# Reading a Binder Against the SpoVG Fold: Strands, Loops and a Basic Helix

Let's begin with the target's surface. Our target was a SpoVG family protein from Archaea, possibly one domain of a longer chain. The binder covered a face built mostly of strands, with exposed aromatic side chains along it. Acidic residues lay to one side, and a short stretch of helix offered positive charge at the other. The binder, a 92-residue minibinder, met this face with a strand, two helices and the loops between them.

Everything here, structures and outcomes alike, was computed by models and not measured at the bench. Whether any of these designs really binds is unknown.

In each trial, mutations were made to the current lead, the best design so far, and were carried forward only if the prediction improved.

Target sequence: MNITEVKIRKYENNATKGFASITFDDALVITGLTILEGKNGLFVSMPQTKGKDAEGKERWFDVCFPTSKEGRQAITDAVLEAYNKEAGSKKGIGRK

Starting binder sequence: GLLDAILRFAGSENELLRAYFYDENFNVLRASRLFAEDIERRLDVYAPEGVRILAVEDRRGRVVFFRLEGDRWTMVTVSPAERRRALAQARQ

Predicted structure:
Amino acid sequence: MNITEVKIRKYENNATKGFASITFDDALVITGLTILEGKNGLFVSMPQTKGKDAEGKERWFDVCFPTSKEGRQAITDAVLEAYNKEAGSKKGIGRK
Amino acid sequence: GLLDAILRFAGSENELLRAYFYDENFNVLRASRLFAEDIERRLDVYAPEGVRILAVEDRRGRVVFFRLEGDRWTMVTVSPAERRRALAQARQ
């Protein structure tokens, strides 16, 4: 599987810096990835959905996740590359 | 530090682990499939949000618990009853 498109939506709230979607082989879109800032820089969280535990309390579960470090790294690299290309405001960086 | 403890537990940096993130009362807030280094990075974001206890489960079902004490994550022993309850909640 190859990543064929990454879309970024900038959004700033606490540690959250944006959302991403990834298209694989022009055939499958995964949405709901988040870009987060920790002490050591940006990282990418896979999509999660909210559900209830056995006691009826809300918690977050993975919707999907990479099963290899290679796969995890490929997704992270693609998302952060796209995020950095859209760094700043939509009007902050002009094209030349 | 925490990453070293997780790696010693797992025996491989390449193993996909189950991470359960709890508040101070062992209510599970998040569950994720993560590699060891990704678990540590998440805590920078999750601790400010109220996560105080981390459980890490390997592919064989072995589990270790960590608690945030001050600014450090320390491995802790959990009573058999609380361990059973915490994992039953998380493994849903």

## The first loop and the central strand

Trial 1 was S32H/A90W. Introducing this pair into the binder was predicted to lower its affinity for the target. In the starting design, S32, on the binder's central strand, hydrogen-bonded to the target's Q48 and D62. H32 kept only the Q48 bond. A90, on the last helix, had made a backbone hydrogen bond to the target's R59, and W90 lay against R59 instead. Losing the polar contact with D62 may have been part of the cost, but the two mutations came together. The starting design remained the current lead.

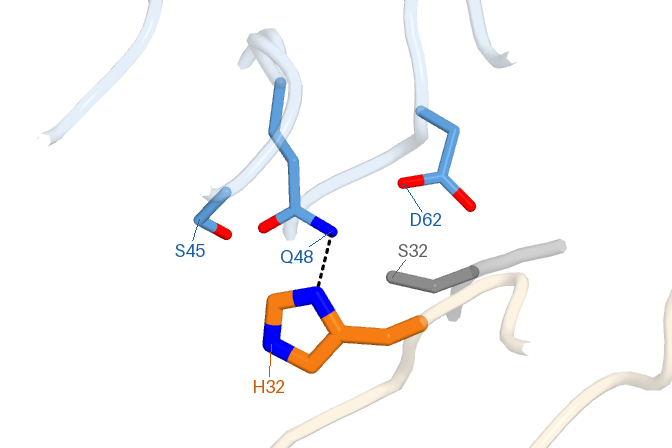
Close-up of S32H near the target's S45, Q48 and D62, with the old side chain in gray, the new one in orange and the target's residues in blue. Dashes in these pictures mark polar contacts in a single prediction; the text follows the consensus of the predictions, so the two can differ.

Trial 2 was L16F/R91Y. Predicted binding after these mutations was far worse than that of the current lead. L16 sat in the binder's first loop, against the target's F65 and T67. F16 still met F65 but shifted from T67 to P66. R91 had only grazed the target's R59, and Y91 held nothing steadily. Nearby, the binder's E13 lost its salt bridge with the target's K69. Phenylalanine's bulkier ring may simply have fitted this spot less well. Neither mutation was kept.

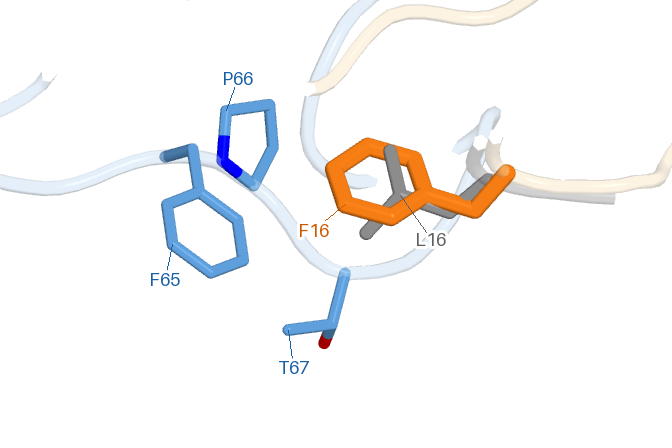
Close-up of L16F beside the target's F65, P66 and T67.

Trial 3 was N14Y/D38E/R41Q. The predicted verdict was reduced binding. N14 had brushed the target's K69, and Y14 rested on it more firmly. E38 kept both the negative charge and the salt bridge that D38 had made with the target's R72. Q41 still lay against the target's F43, as R41 had. The visible loss was next door, where the binder's E37 gave up its own salt bridge with R72. One fewer pairing of opposite charges is a plausible cost, though which mutation caused it is unclear. The lead stood.

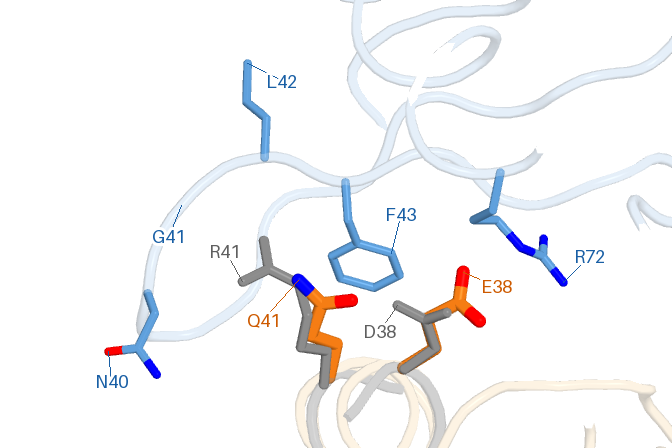
Close-up of D38E and R41Q near the target's N40, G41, L42, F43 and R72.

Trial 4 was L16P/V28L. Introducing the pair was predicted to raise the binder's affinity for the target. P16 held the same two neighbours as L16, the target's F65 and T67. In the loop before the central strand, V28 had touched the target's D53 and R59, while L28 reached R59 and F61. Leucine's larger greasy surface beside F61 may have helped. It was no simple tally of contacts, since E13's salt bridge with K69 and A90's backbone bond to R59 both disappeared. Both mutations were carried forward.

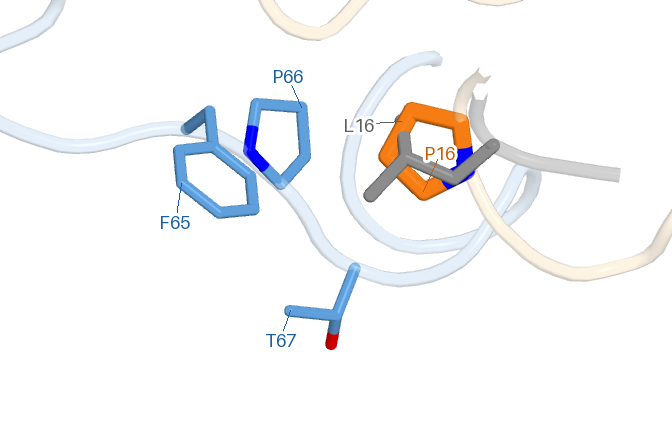
Close-up of L16P beside the target's F65, P66 and T67.

## Helix 2 and its neighbours

Trial 5 was S32H/E37Y, and predicted binding was far worse than that of the current lead. S32 had been bonded to the target's Q48 and D62, and E37, on the binder's second helix, had formed a salt bridge with the target's K69. With both replaced, the model could not settle on a placement, so there are no new contacts to compare. One likely factor is that tyrosine has no negative charge to offer K69. Both positions kept their old residues.

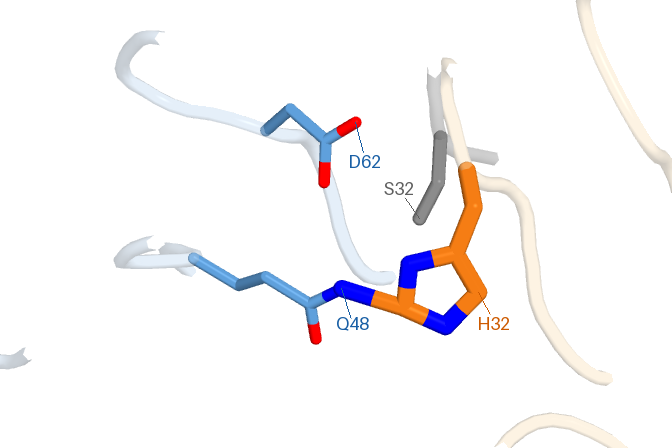
Close-up of S32H near the target's Q48 and D62.

Trial 6 was N27I/R33F/R42H. The predicted verdict was strongly reduced binding. I27 skimmed the target's K57 just as N27 had. F33 preserved both the backbone hydrogen bond to the target's D62 and the contact with F65. On helix 2, R42 had covered the target's F43 and S45, but H42 reached only F43. Elsewhere, the binder's R30 came away from the target's W60. Histidine is smaller than arginine, so thinner cover around F43 may have contributed. The lead was unchanged.

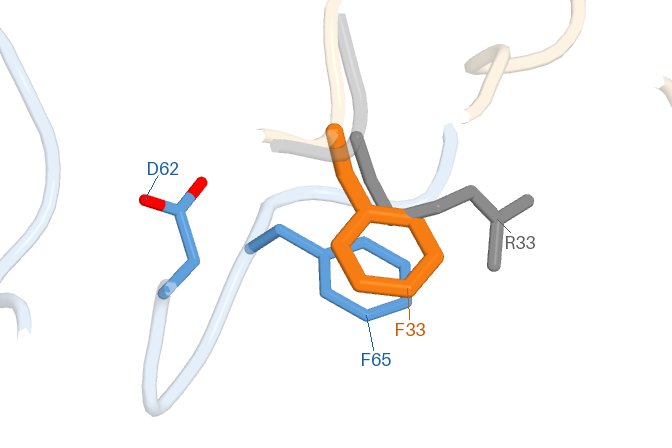
Close-up of R33F near the target's D62 and F65.

Trial 7 was R41N/R42Y/Q89R. Together these were predicted to raise the binder's affinity for the target. N41 stayed against the target's F43 but lost the bond R41 had made to the backbone of L42. Y42 covered F43 and S45, as R42 had. On the last helix, Q89 had bonded to the target's R59, whereas R89 swung over to E55 and formed a salt bridge, despite sitting close to the like-charged K57. That new pairing of opposite charges is a reasonable explanation, though not an isolated one. All three mutations joined the lead.

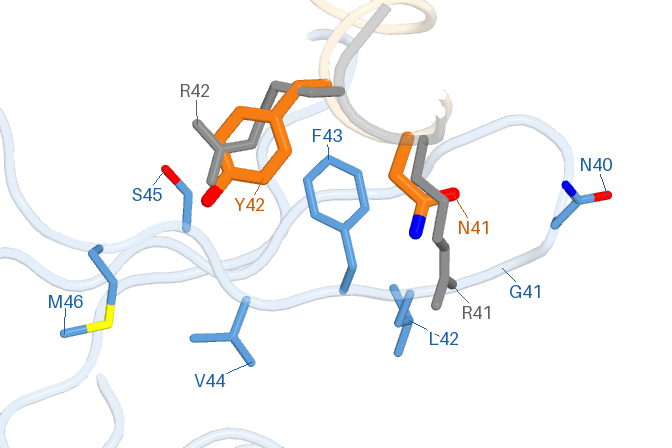
Close-up of R41N and R42Y near the target's N40, G41, L42, F43, V44, S45 and M46.

Trial 8 was A31G/R33L. Predicted binding was worse than that of the current lead. At the mutated positions little seemed to change. G31 kept its backbone hydrogen bonds to the target's Q48 and W60, and L33 kept its backbone bond to D62 and its contact with F65. The difference appeared in the first loop, where the binder's P16 lost touch with both F65 and T67. Losing that greasy contact may have mattered. Neither mutation was retained.

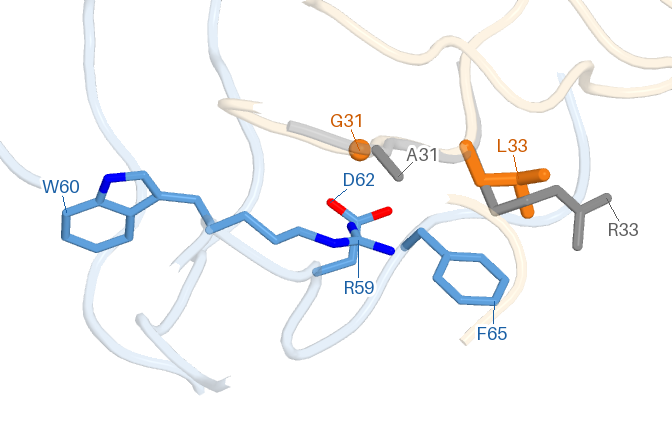
Close-up of A31G and R33L near the target's R59, W60, D62 and F65.

Trial 9 was N14R/Y42W. The predicted verdict was improved binding. N14 had rested on the target's S68 and bonded to the backbone of K69, while R14 merely skimmed T67. On helix 2, Y42 had touched F43 and S45, and W42 now covered F43 and Q48. The binder's E13 also regained its salt bridge with K69. Tryptophan's larger aromatic surface suits a phenylalanine neighbour, which may explain the gain better than the loosened R14 does. Both mutations were carried forward.

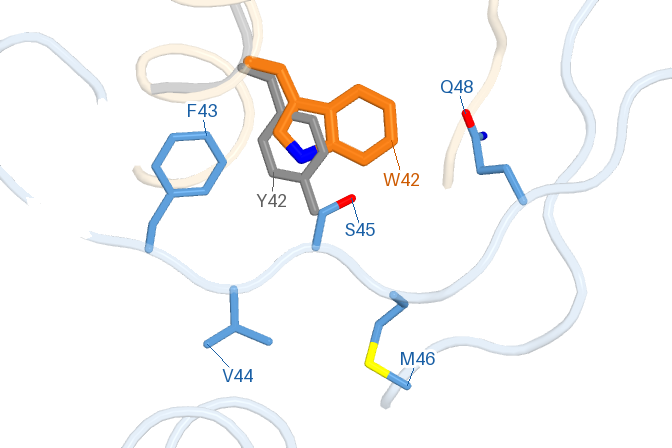
Close-up of Y42W near the target's F43, V44, S45, M46 and Q48.

## The loop at F65 and the strand at W60

Trial 10 was P16L/R89Q. The pair was predicted to lower the binder's affinity for the target. L16 touched F65 and T67, exactly as P16 had. R89, by now in salt bridges with the target's D53 and E55, gave way to Q89, which only grazed R59. Glutamine carries no charge, so it could not replace those salt bridges, and that may account for some of the loss. P16 and R89 stayed.

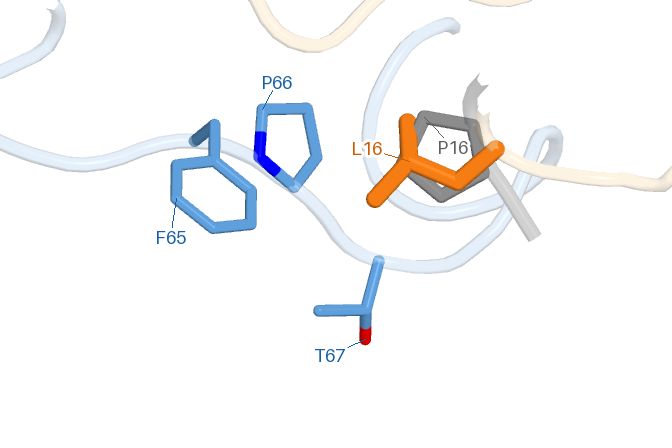
Close-up of P16L beside the target's F65, P66 and T67.

Trial 11 was A31S/N41F. Predicted binding was far worse than that of the current lead. S31 kept both of A31's backbone partners, Q48 and W60. F41 even added the target's N40 to the contact with F43. Further off, the binder's D44 lost its contact with G38, and R89 its salt bridge with D53. These shifts don't explain so large a drop. The lead stood.

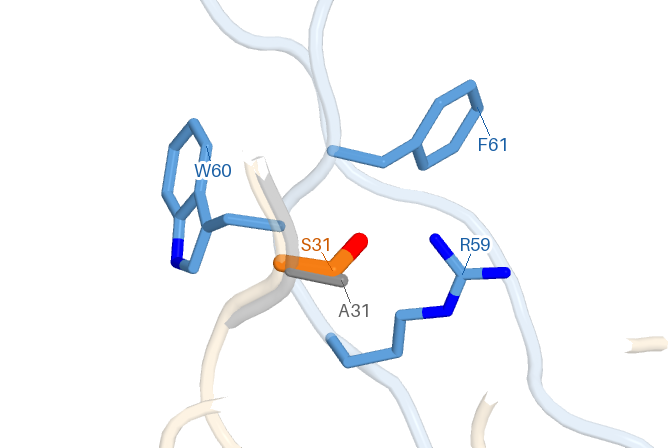
Close-up of A31S near the target's R59, W60 and F61.

Trial 12 was P16R/R30K/A90D, and the predicted verdict was strongly reduced binding. R16 kept F65 but lost T67. K30 still bonded to the target's Q48 and lay against W60, as R30 had, and D90 grazed R59 much like A90. Along the central strand, L29 and A31 lost their backbone hydrogen bonds with W60. Putting a charged side chain in place of proline beside greasy F65 may have been unfavourable. None of the three was kept.

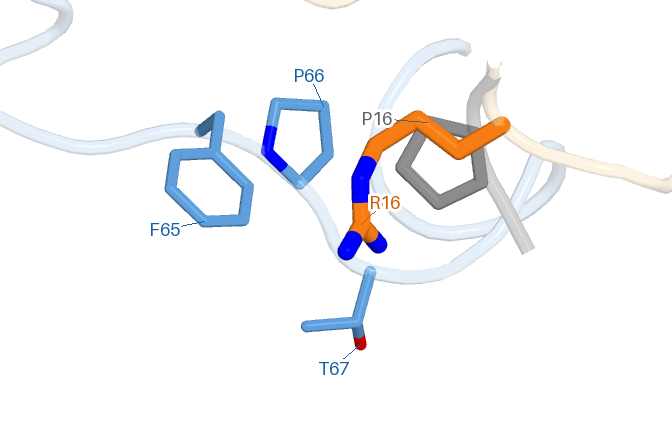
Close-up of P16R beside the target's F65, P66 and T67.

Trial 13 was E13R/R30A/D38L. Introducing these mutations was predicted to lower affinity by a large margin. In the lead, E13 paired with the target's K69, D38 paired with R72, and R30 bonded to Q48 while covering W60. The model found no dependable arrangement for the new side chains. A likely problem is that R13 would bring positive charge towards the already positive K69. All three original residues stayed.

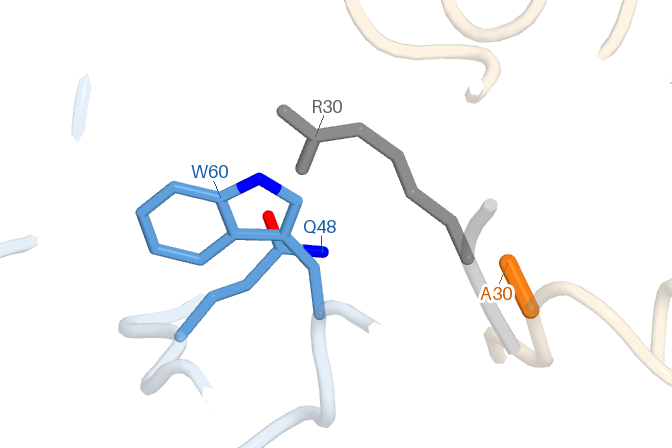
Close-up of R30A near the target's Q48 and W60.

Trial 14 was R30N/E37M, and predicted binding was worse than that of the current lead. N30 held on to the target's Q48 but no longer covered W60. M37 still touched R72, without E37's salt bridge. The backbone bonds from L29 and A31 to W60 went missing too. Uncharged methionine cannot pair with R72 as glutamate did, which is one probable cost. The lead was unchanged.

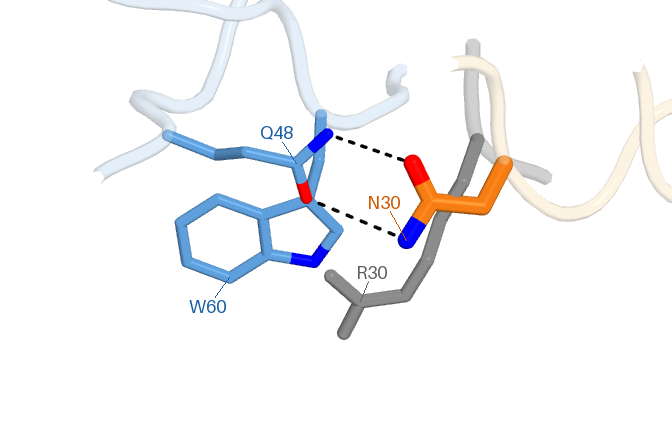
Close-up of R30N near the target's Q48 and W60.

## Around F43 and the G38–N40 loop

Trial 15 was E13W/N41D/W42H. The predicted verdict was strongly reduced binding. W13 skimmed the target's K69 where E13 had formed a salt bridge. D41 left F43 for a backbone hydrogen bond to N40. H42 kept F43 but lost Q48, and the binder's V45 also came off F43. Thinner greasy cover over F43 may have hurt, alongside the lost charge at position 13. The lead kept its residues.

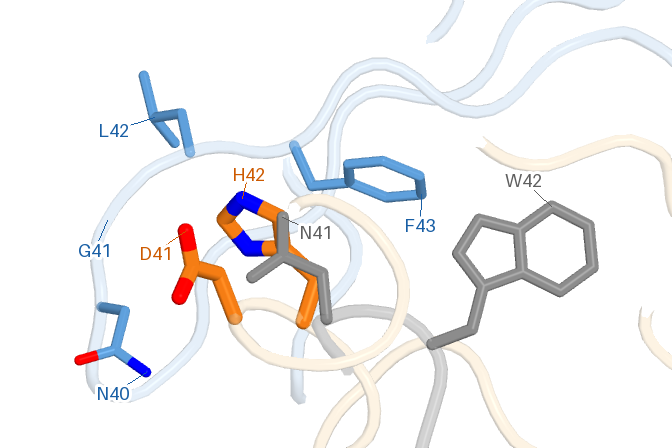
Close-up of N41D and W42H, with the old binder laid onto the new pose, near the target's N40, G41, L42 and F43.

Trial 16 was P16L/N41R, which put back the starting residues at both positions. It was predicted to lower the binder's affinity substantially. L16 still met F65 and T67, and R41 still met F43. The binder's V45 lost the target's L36, while R14 and E37 gained salt bridges with E70 and K69. The contacts leave the size of this fall unexplained. P16 and N41 stayed.

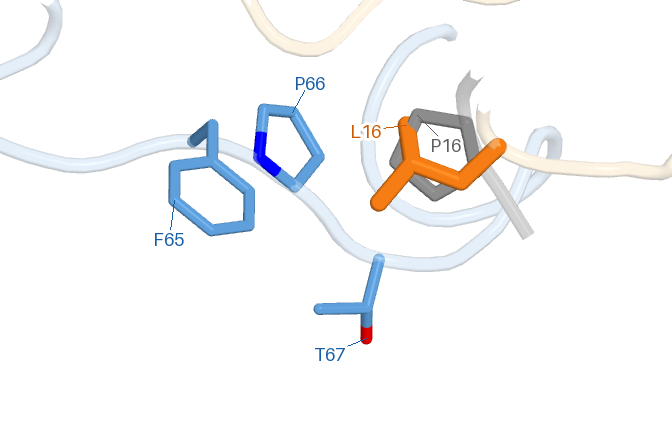
Close-up of P16L beside the target's F65, P66 and T67.

Trial 17 was E40S/D44P. Predicted binding was worse than that of the current lead. E40 had only grazed the target's N40, and S40 made no lasting contact. D44 had rested on G38 and K39 and bonded to the backbone of K39, and P44 lost all of that. Proline's side chain has no polar group to replace the aspartate's bond, a probable reason for the decline. Neither mutation was kept.

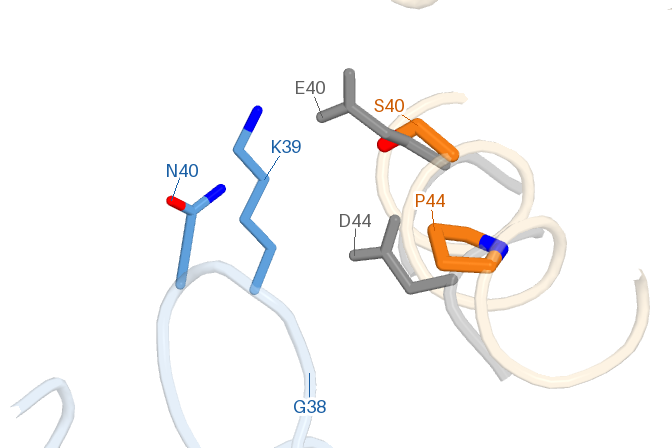
Close-up of E40S and D44P near the target's G38, K39 and N40.

Trial 18 was A31M/N41V, and the predicted verdict was strongly reduced binding. M31 kept the backbone bonds to Q48 and W60 and added contact with F61. V41 stayed against F43. Across the interface, though, the binder's R89 lost its salt bridge with D53 and its packing against E55. That weaker hold on the acidic residues may have contributed, but it hardly explains the full drop. The lead stood.

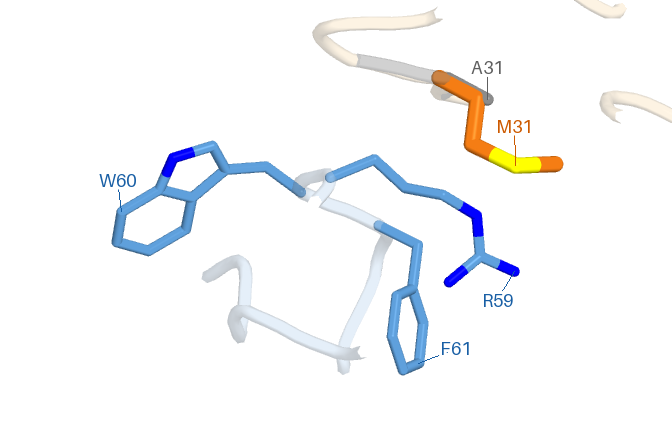
Close-up of A31M near the target's R59, W60 and F61.

## The whole interface

The best design overall was therefore the one from trial 9. It carried N14R/L16P/V28L/R41N/R42W/Q89R relative to the start, and its predicted binding was far better than the starting design's.

Final binder sequence: GLLDAILRFAGSEREPLRAYFYDENFNLLRASRLFAEDIENWLDVYAPEGVRILAVEDRRGRVVFFRLEGDRWTMVTVSPAERRRALARARQ

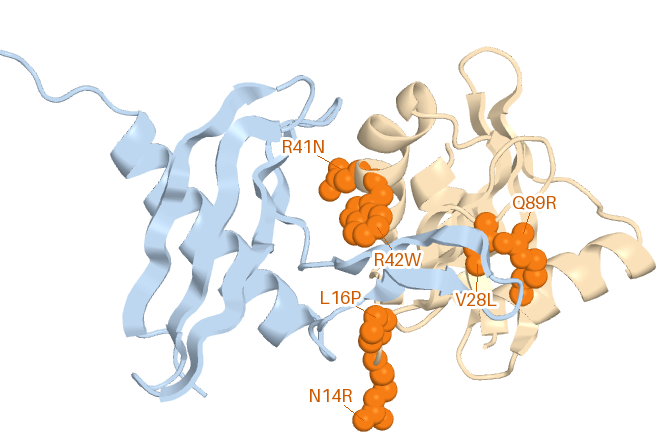
The whole final complex, with the target in pale blue, the binder in pale orange, and the side chains that differ from the start shown as orange spheres.

## What this target wants from a binder

Every trial combined mutations, so these lessons describe what the predictions favor, not proven effects of single residues.

Over the target's F43, they favor a broad aromatic side chain at binder position 42. Tyrosine and then tryptophan arrived in improved designs, while histidine appeared only in designs that fell. Beside it, asparagine at 41 outlasted arginine, phenylalanine, aspartate and valine, though contacts alone don't say why.

At F65 and T67, proline at 16 was favored. Leucine made the same contacts yet came with losses, as did phenylalanine and arginine.

Charge should oppose charge. The binder's E13, E37 and D38 suit the target's basic K69 and R72, and R89 suits acidic D53 and E55. Avoid neutral replacements here, and especially positive charge at 13. Even the charge-preserving D38E belonged to a weaker design.

On the central strand, keep the backbone pairing with W60. R30 both bonds to Q48 and covers W60, and no substitute tried there accompanied a gain. The same held for A31, S32 and R33, so surviving contacts are no guarantee that a swap is harmless. Finally, keep a polar, acidic residue at 44, where D44 holds the G38–K39 loop, and avoid proline there.